# Mutations in a nanobody against a halobacterial AsnC family regulator

The starting design is a 120-residue nanobody (VHH) modelled against an AsnC family transcriptional regulator from Halobacteria, possibly just one domain of that protein. Every structure here is computed, and changes in binding reflect how a prediction rates each interface, with nothing measured.

Target sequence: MVEAYVMITAAAGTARTVAETISELDEVSRARIIAGEFDIIAEVEAASNQELLSVVTEDIQSIENVGHTRTCIVLE

Starting nanobody: EVQLVESGGGLVQAGGSLRLSCAASGFALRLANTYWYRQAPGKEREWVAAIYAKGDIYYADSVKGRFTISRDNSKNTVYLQMNSLKPEDTAVYYCNVKARVGVFERESYWGQGTQVTVSS

Here is the predicted structure of the unmutated complex.
Amino acid sequence: MVEAYVMITAAAGTARTVAETISELDEVSRARIIAGEFDIIAEVEAASNQELLSVVTEDIQSIENVGHTRTCIVLE
Amino acid sequence: EVQLVESGGGLVQAGGSLRLSCAASGFALRLANTYWYRQAPGKEREWVAAIYAKGDIYYADSVKGRFTISRDNSKNTVYLQMNSLKPEDTAVYYCNVKARVGVFERESYWGQGTQVTVSS
């Protein structure tokens, strides 16, 4: 299993709705609304780096009101 | 109360087969991600297989083609069919379930494990 933190920007006023949608993804174990450059941080588990990329690009980035994402892979 | 009970472990000759079961109570496995892990003596616990709530299935490379994970929602049970067993498969096998506990999070629940021993 691969673990990652994905930081996500959301359109103004939409962070809770976006976080709820992200939290429904099977690969997401937690999503939290945060303050700063990003609006949401998600904890993601995937079977492989290939699945992780698919979750970010096909599932997260496709959500309405999602702007940019940044993925940090957990090394230990 | 959430409980997971593994069963089906035992002693088997190399090349043989075993079927492990993880029976759950206190929540529905169709709404949770279920994982099999194993731990051999003196080694770190390693991931073996996963079945997600939506039904997607994944395997570790070391077991791909030999092990099959499945879920029976009517029995609230996840199975691991282990074929072509090797001595290297000897371990305690653990069921792990990640179930939703809030809008934004899932929590991890573990069974007590079932011993699988593969003799040469």
């Amino acid at each position: 299993m691969v673990e990652a933190y994905v930081m996500i920007t959301a359109a103004a006023g939409t962070a809770r709705t976006v976080a709820e949608t992200i939290s429904e993804l099977d690969e997401v174990s937690r999503a939290r609304i945060i303050a700063g450059e990003f609006d949401i941080i998600a904890e993601v588990e995937a079977a492989s780096n290939q699945e992780l990329l698919s979750v970010v690009t096909e599932d997260i980035q496709s959500i309405e009101n999602v702007g940019h994402t940044r993925t940090c892979i957990v090394l230990e | 109360e959430v409980q997971l009970v593994e069963s089906g472990g035992g002693l088997v000759q190399a090349g043989g087969s075993l079927r492990l079961s993880c029976a759950a109570s206190g929540f529905a496995l169709r709404l949770a991600n279920t994982y099999w892990y194993r731990q051999a003596p003196g080694k770190e616990r390693e991931w073996v297989a996963a079945i997600y709530a939506k039904g997607d299935i994944y395997y570790a490379d070391s077991v791909k083609g030999r092990f099959t994970i499945s879920r029976d929602n009517s029995k609230n049970t996840v199975y691991l069919q282990m074929n072509s067993l090797k001595p290297e498969d000897t371990a305690v096998y653990y069921c792990n379930v990640k179930a939703r506990v809030g809008v934004f999070e899932r929590e991890s629940y573990w069974g007590q494990g079932t011993q699988v021993t593969v003799s040469s």

Numbering runs sequentially along each chain and follows no antibody scheme.

The nanobody sits on an acidic surface made of helix, strand and loop. In its CDR3, Val103 and Phe104 lie against the target helix bearing Arg16, Ala19 and Glu20, while Arg100 hydrogen-bonds to the backbone of Ser23. Arg106 reaches the target loop from Leu25 to Val28. The binder's Lys98 and Glu105 form salt bridges with the target's Glu45 and Arg30, respectively.

From CDR1 and CDR2, Asn33, Tyr52 and Lys54 gather around the target's Asp26, and Asp56 lies near the similarly charged Glu27. The binder's Tyr35, Trp47 and Tyr58 cover a patch formed by the target's Met1, Ala47 and Glu51.

Design 1. With glutamine in place of Lys98, predicted engagement of the target wanes sharply. In the starting design this CDR3 lysine rests against the target's Glu45 and forms a salt bridge with it. Glutamine can hydrogen-bond but has no charge to offer a carboxylate, which may be why the variant has no reliable modelled pose. Lys98 stays.

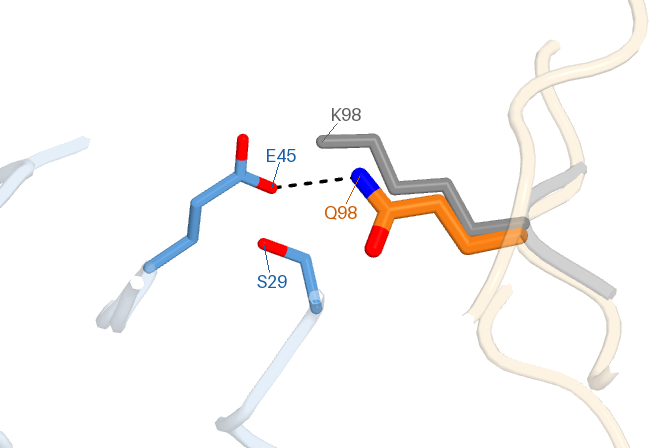
Glutamine in place of Lys98 near the target's Ser29 and Glu45, with the old side chain gray, the new one orange and target residues blue. Only one of the repeated predictions is pictured each time, with dashes for its possible hydrogen bonds; the description keeps to bonds found in a majority of the models.

Design 2. With phenylalanine in place of Tyr52, the nanobody is probably a stronger binder than the starting design. The CDR2 ring keeps its contacts with the target's Asp26 and Glu27 and now also touches Met1. Elsewhere, the binder's Tyr35 gains a hydrogen bond to Glu45, while Trp47 loses contact with Ala47. The tyrosine hydroxyl had no hydrogen bond to the target, so removing it plausibly lets the ring settle beside the nonpolar methionine at little cost. This becomes the best design so far.

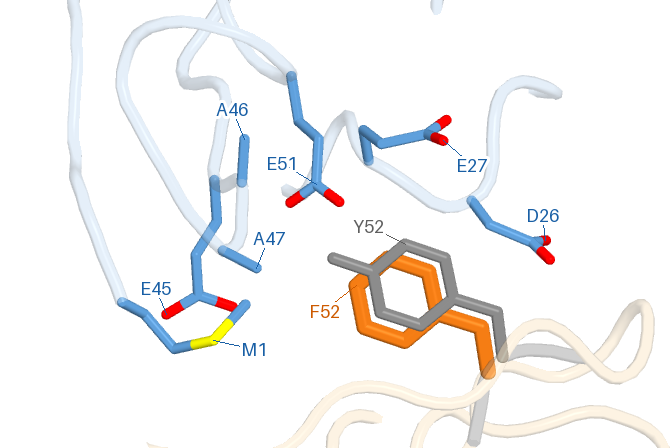
Phenylalanine in place of Tyr52, with target residues including Met1, Asp26, Glu27 and Glu45.

Design 3. Glutamine in place of Lys98, now alongside Phe52, gives a binder likely to be far looser than the best design so far. The lysine's salt bridge to the target's Glu45 is again removed, and no dependable pose emerges. The new hydrogen bond from Tyr35 to that glutamate apparently cannot substitute for it. The mutation is dropped.

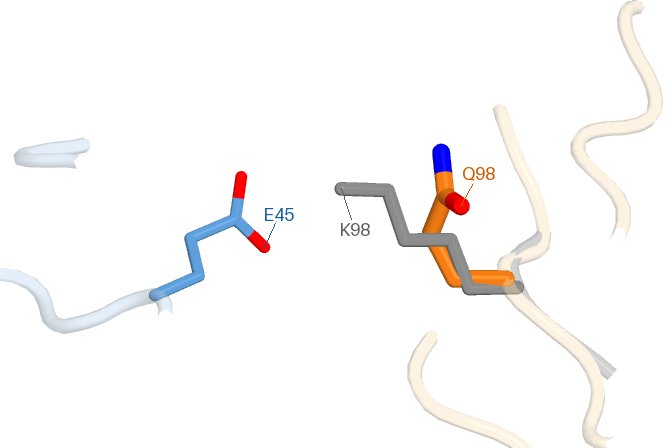
Glutamine in place of Lys98, laid onto the earlier design's pose beside the target's Glu45.

Design 4. Isoleucine in place of Arg106 shifts predicted binding very unfavorably. This CDR3 arginine lies against the target's Asp26 and Ser29, makes a salt bridge with Asp26 and hydrogen-bonds to the backbone of Val28. Its own backbone pairs with that of Ser29. Isoleucine is short, branched and nonpolar, so it presumably leaves the loop's oxygens without a partner. The variant cannot be placed with confidence, and Arg106 stays.

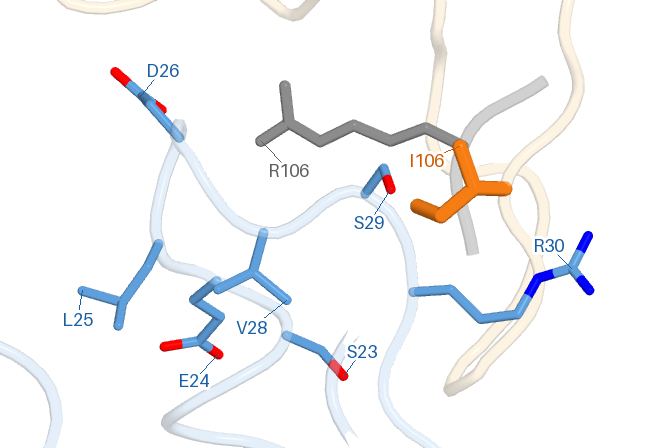
Isoleucine in place of Arg106, with the target's Ser23 to Asp26 and Val28 to Arg30.

Design 5. Asparagine in place of Tyr58 probably leaves the nanobody binding much less tightly. The CDR2 tyrosine lies across the target's Ala47 and Glu51, and the variant's position on the target is uncertain. A small amide is unlikely to cover the surface that a broad aromatic ring does. Tyr58 is kept.

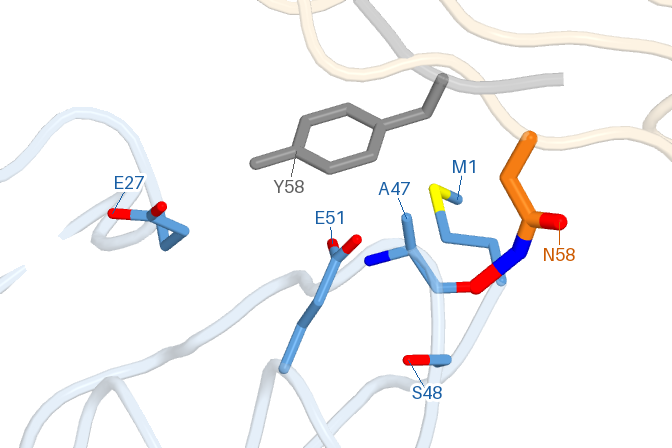
Asparagine in place of Tyr58, with target residues including Ala47, Ser48 and Glu51.

Design 6. With glutamate in place of Arg106, modelled engagement falls steeply. Arginine offers a positive charge to the target's Asp26 and a hydrogen bond to the Val28 backbone. Glutamate would bring a negative charge to those same oxygens, and repulsion is a reasonable explanation for the lack of a credible pose. The mutation is discarded.

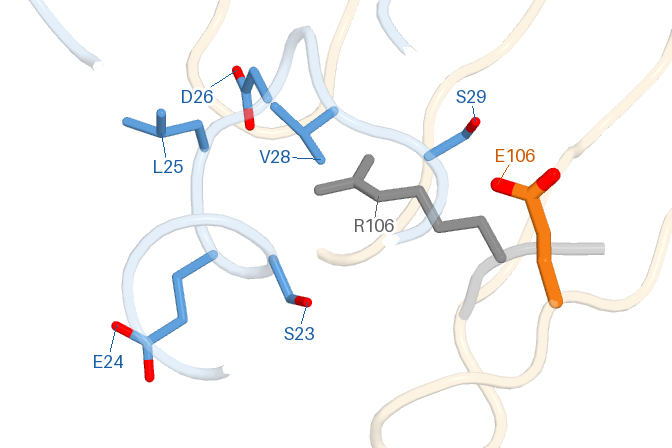
Glutamate in place of Arg106, with the target's Ser23 to Asp26, Val28 and Ser29.

Design 7. With histidine in place of Ala53, the nanobody is probably a far weaker binder than the best design so far. This CDR2 alanine only grazes the target's Asp26, and the variant has no settled pose. So light a contact explains little, though an imidazole ring may be too bulky for the space or may disturb the CDR2 loop. Ala53 remains.

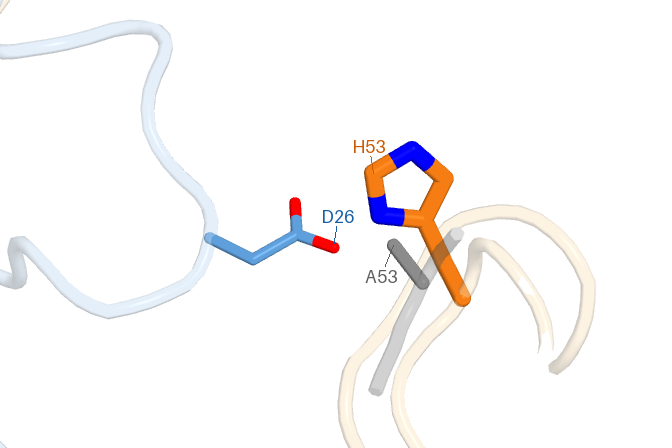
Histidine in place of Ala53, beside the target's Asp26.

Design 8. Lysine in place of Arg106 gives a binder likely to be tighter than the best design so far. Lysine keeps the contact and backbone pairing with the target's Ser29, and it hydrogen-bonds to the backbones of Leu25 and Asp26 as well as Val28. The arginine's salt bridge with Asp26 goes, as does one between the binder's Lys54 and the target's Glu27. A compact ammonium group seems to suit this cluster of backbone carbonyls better than a flat guanidinium does, enough to outweigh those losses. Lys106 is carried forward with Phe52.

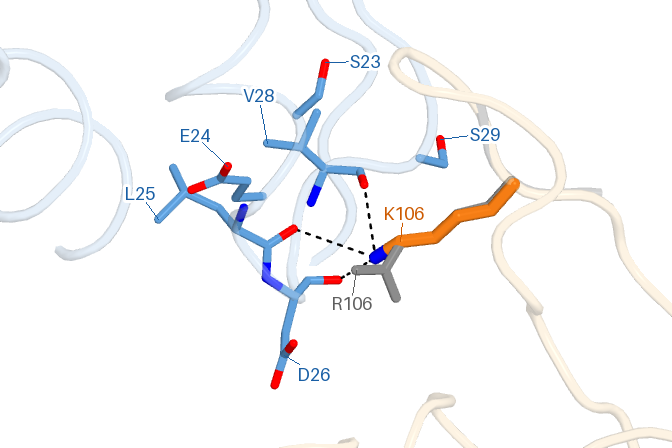
Lysine in place of Arg106, with target residues including Leu25, Asp26, Val28 and Ser29.

Design 9. Glutamine in place of Lys98, when put into the design carrying Phe52 and Lys106, moves predicted binding strongly downward. Lys98 still pairs with the target's Glu45 in this background, and without it the pose is unresolved. The two lysines serve different parts of the target, so one probably cannot cover for the other. Lys98 is retained.

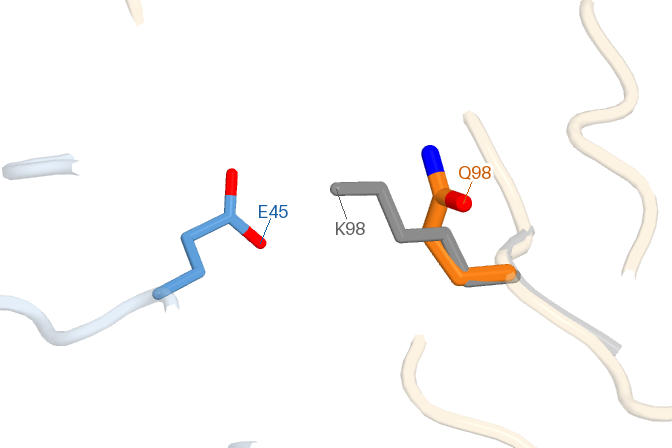
Glutamine in place of Lys98, superimposed on the earlier design's pose near the target's Glu45.

Design 10. Isoleucine in place of Phe104 is expected to leave the nanobody binding far less tightly. The CDR3 phenylalanine lies against Arg16, Ala19 and Glu20 on the target helix, while its backbone hydrogen-bonds to that of Ala31. No trustworthy pose is found with isoleucine. Being hydrophobic is apparently not enough here, and the reach and flat face of the ring may be what fits the helix. Phe104 stays.

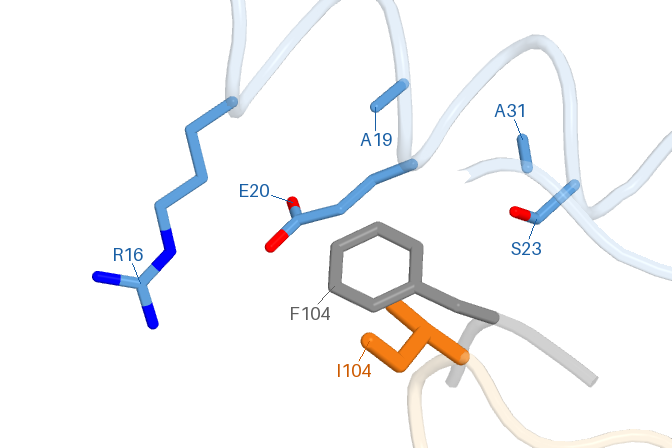
Isoleucine in place of Phe104, with the target's Arg16, Ala19, Glu20, Ser23 and Ala31.

Design 11. With methionine in place of Lys54, predicted engagement weakens greatly. This CDR2 lysine touches the target's Asp26 and hydrogen-bonds to it through its own backbone. Methionine could in principle do both, so the contacts do not explain why the pose becomes uncertain. Losing a positive charge near the target's Asp26 and Glu27 is one possible cause. The mutation is not kept.

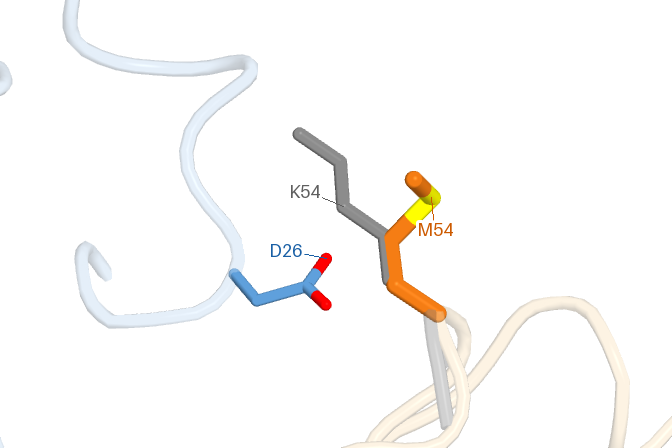
Methionine in place of Lys54, laid onto the earlier design's pose beside the target's Asp26.

Design 12. With aspartate in place of Gly102, the nanobody is probably a much stronger binder than the best design so far. Neither residue makes a lasting contact with the target from this CDR3 position. The contact gained is elsewhere, a hydrogen bond from the backbone of the binder's Ala53 to the target's Asp26, and it does not readily account for so large a change. Replacing a flexible glycine may steady CDR3 in a shape that fits the target, but this is conjecture. Asp102 joins Phe52 and Lys106.

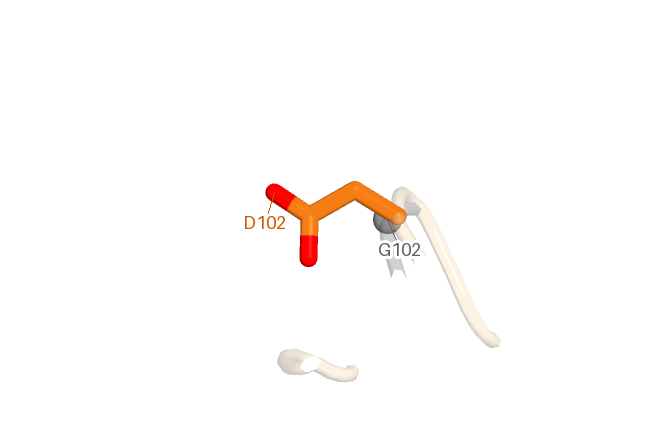
Aspartate in place of Gly102, with no target residue close enough to be drawn.

Design 13. Tryptophan in place of Phe52 gives a binder likely to be on par with the best design so far. The larger ring touches the same target residues, Met1, Asp26 and Glu27, and adds a hydrogen bond to Glu27. Meanwhile the binder's Tyr35 loses its contact with Met1, and the gain and loss may roughly cancel. Phe52 is retained.

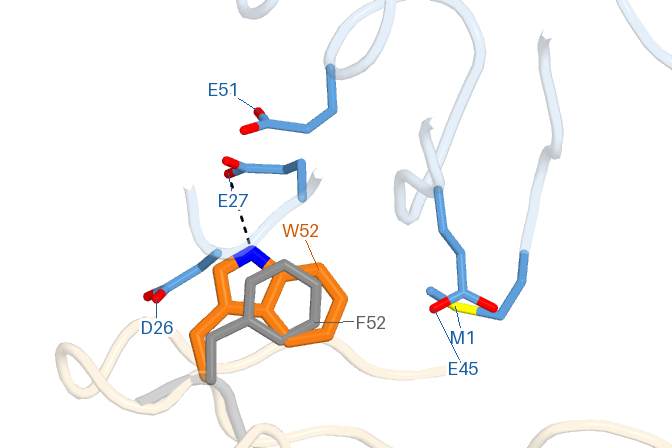
Tryptophan in place of Phe52, with the target's Met1, Asp26, Glu27, Glu45 and Glu51.

Design 14. Glutamine in place of Lys98, in the design that now includes Asp102, shifts computed binding sharply for the worse. As before, the salt bridge to the target's Glu45 is removed and no convincing pose results. The same outcome in each background suggests that gains elsewhere do not relieve the need for this charge. Lys98 stays.

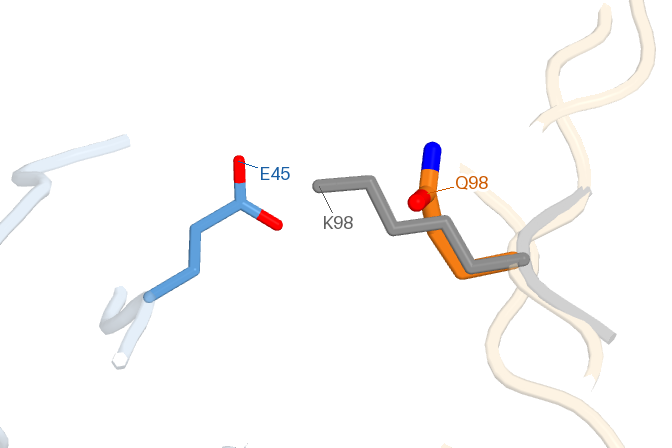
Glutamine in place of Lys98, overlaid on the earlier design's pose next to the target's Glu45.

Design 15. Tyrosine in place of Lys106 probably leaves the nanobody with a much looser hold. Lysine hydrogen-bonds to the target backbone at Leu25, Asp26 and Val28 and lies along Ser29, whereas the tyrosine variant cannot be positioned reliably. A neutral hydroxyl on a rigid ring is presumably a poor substitute for a charged group on a flexible chain. This agrees with the isoleucine and glutamate designs, which also lack the positive charge. Lys106 is kept.

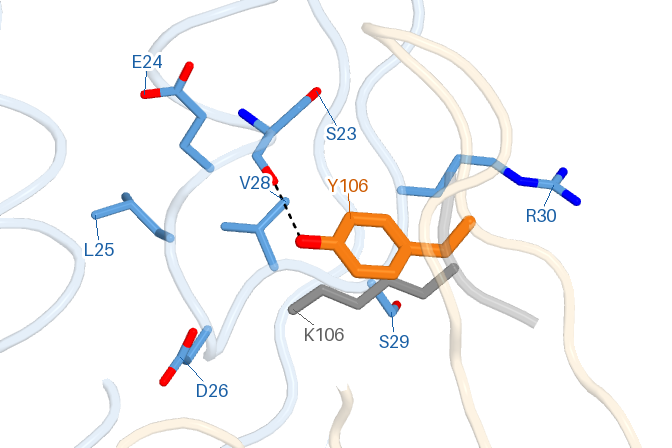
Tyrosine in place of Lys106, with target residues including Leu25, Asp26, Val28 and Ser29.

Design 16. With arginine in place of Lys98, predicted engagement declines, though less severely than with glutamine. Arginine preserves the salt bridge to the target's Glu45, but the binder's Tyr35 no longer rests against that glutamate. Positive charge appears to sustain the pose, while the bulkier guanidinium may interfere with the neighboring tyrosine. Lys98 remains.

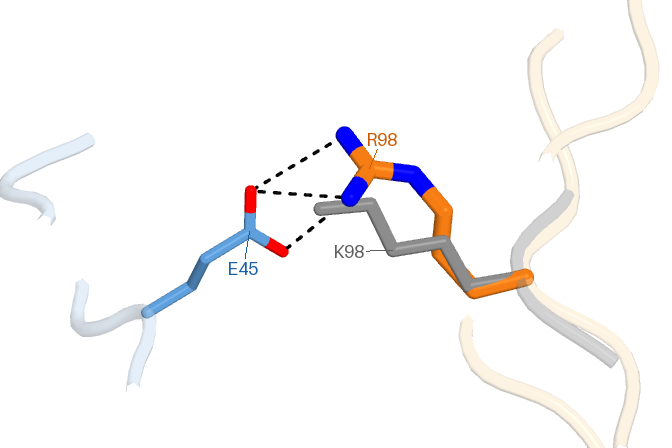
Arginine in place of Lys98, beside the target's Glu45.

The best design overall is design 12, with phenylalanine in place of Tyr52, aspartate in place of Gly102 and lysine in place of Arg106. Its interface is modelled with confidence, and it is predicted to bind far better than the starting design.

Final nanobody: EVQLVESGGGLVQAGGSLRLSCAASGFALRLANTYWYRQAPGKEREWVAAIFAKGDIYYADSVKGRFTISRDNSKNTVYLQMNSLKPEDTAVYYCNVKARVDVFEKESYWGQGTQVTVSS

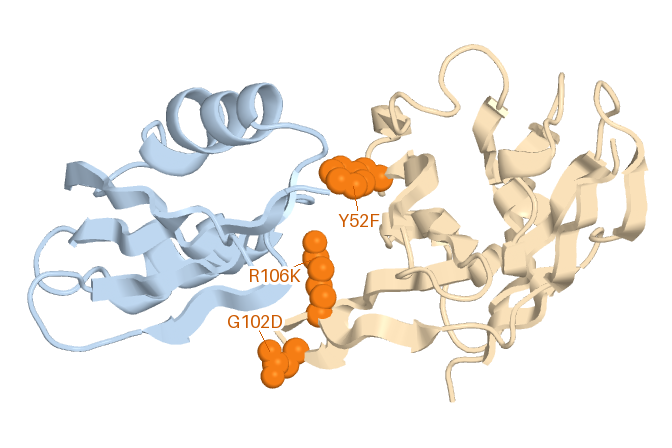
The whole final complex, with the target pale blue, the binder pale orange and the side chains that differ from the start as orange spheres.

Against this target, the predictions favor positive charge at well-defined sites. Binder position 98 needs a cation for the target's Glu45, and position 106 needs one for the backbone of the Leu25 to Val28 loop. Lysine is preferred to arginine at both. Lys54, beside the target's Asp26, is also favored over uncharged methionine.

The predictions also favor aromatic rings at the other main contacts: phenylalanine at 104 against the target helix, tyrosine at 58 over Ala47 and Glu51, and phenylalanine or tryptophan at 52 beside Met1, Asp26 and Glu27. Aspartate is favored over glycine at 102, though it has no steady contact with the target and the reason is unclear.

The changes to avoid, on these predictions, are removing or reversing the positive charges, exchanging the rings at 58 and 104 for smaller side chains, and putting a bulky residue such as histidine at 53.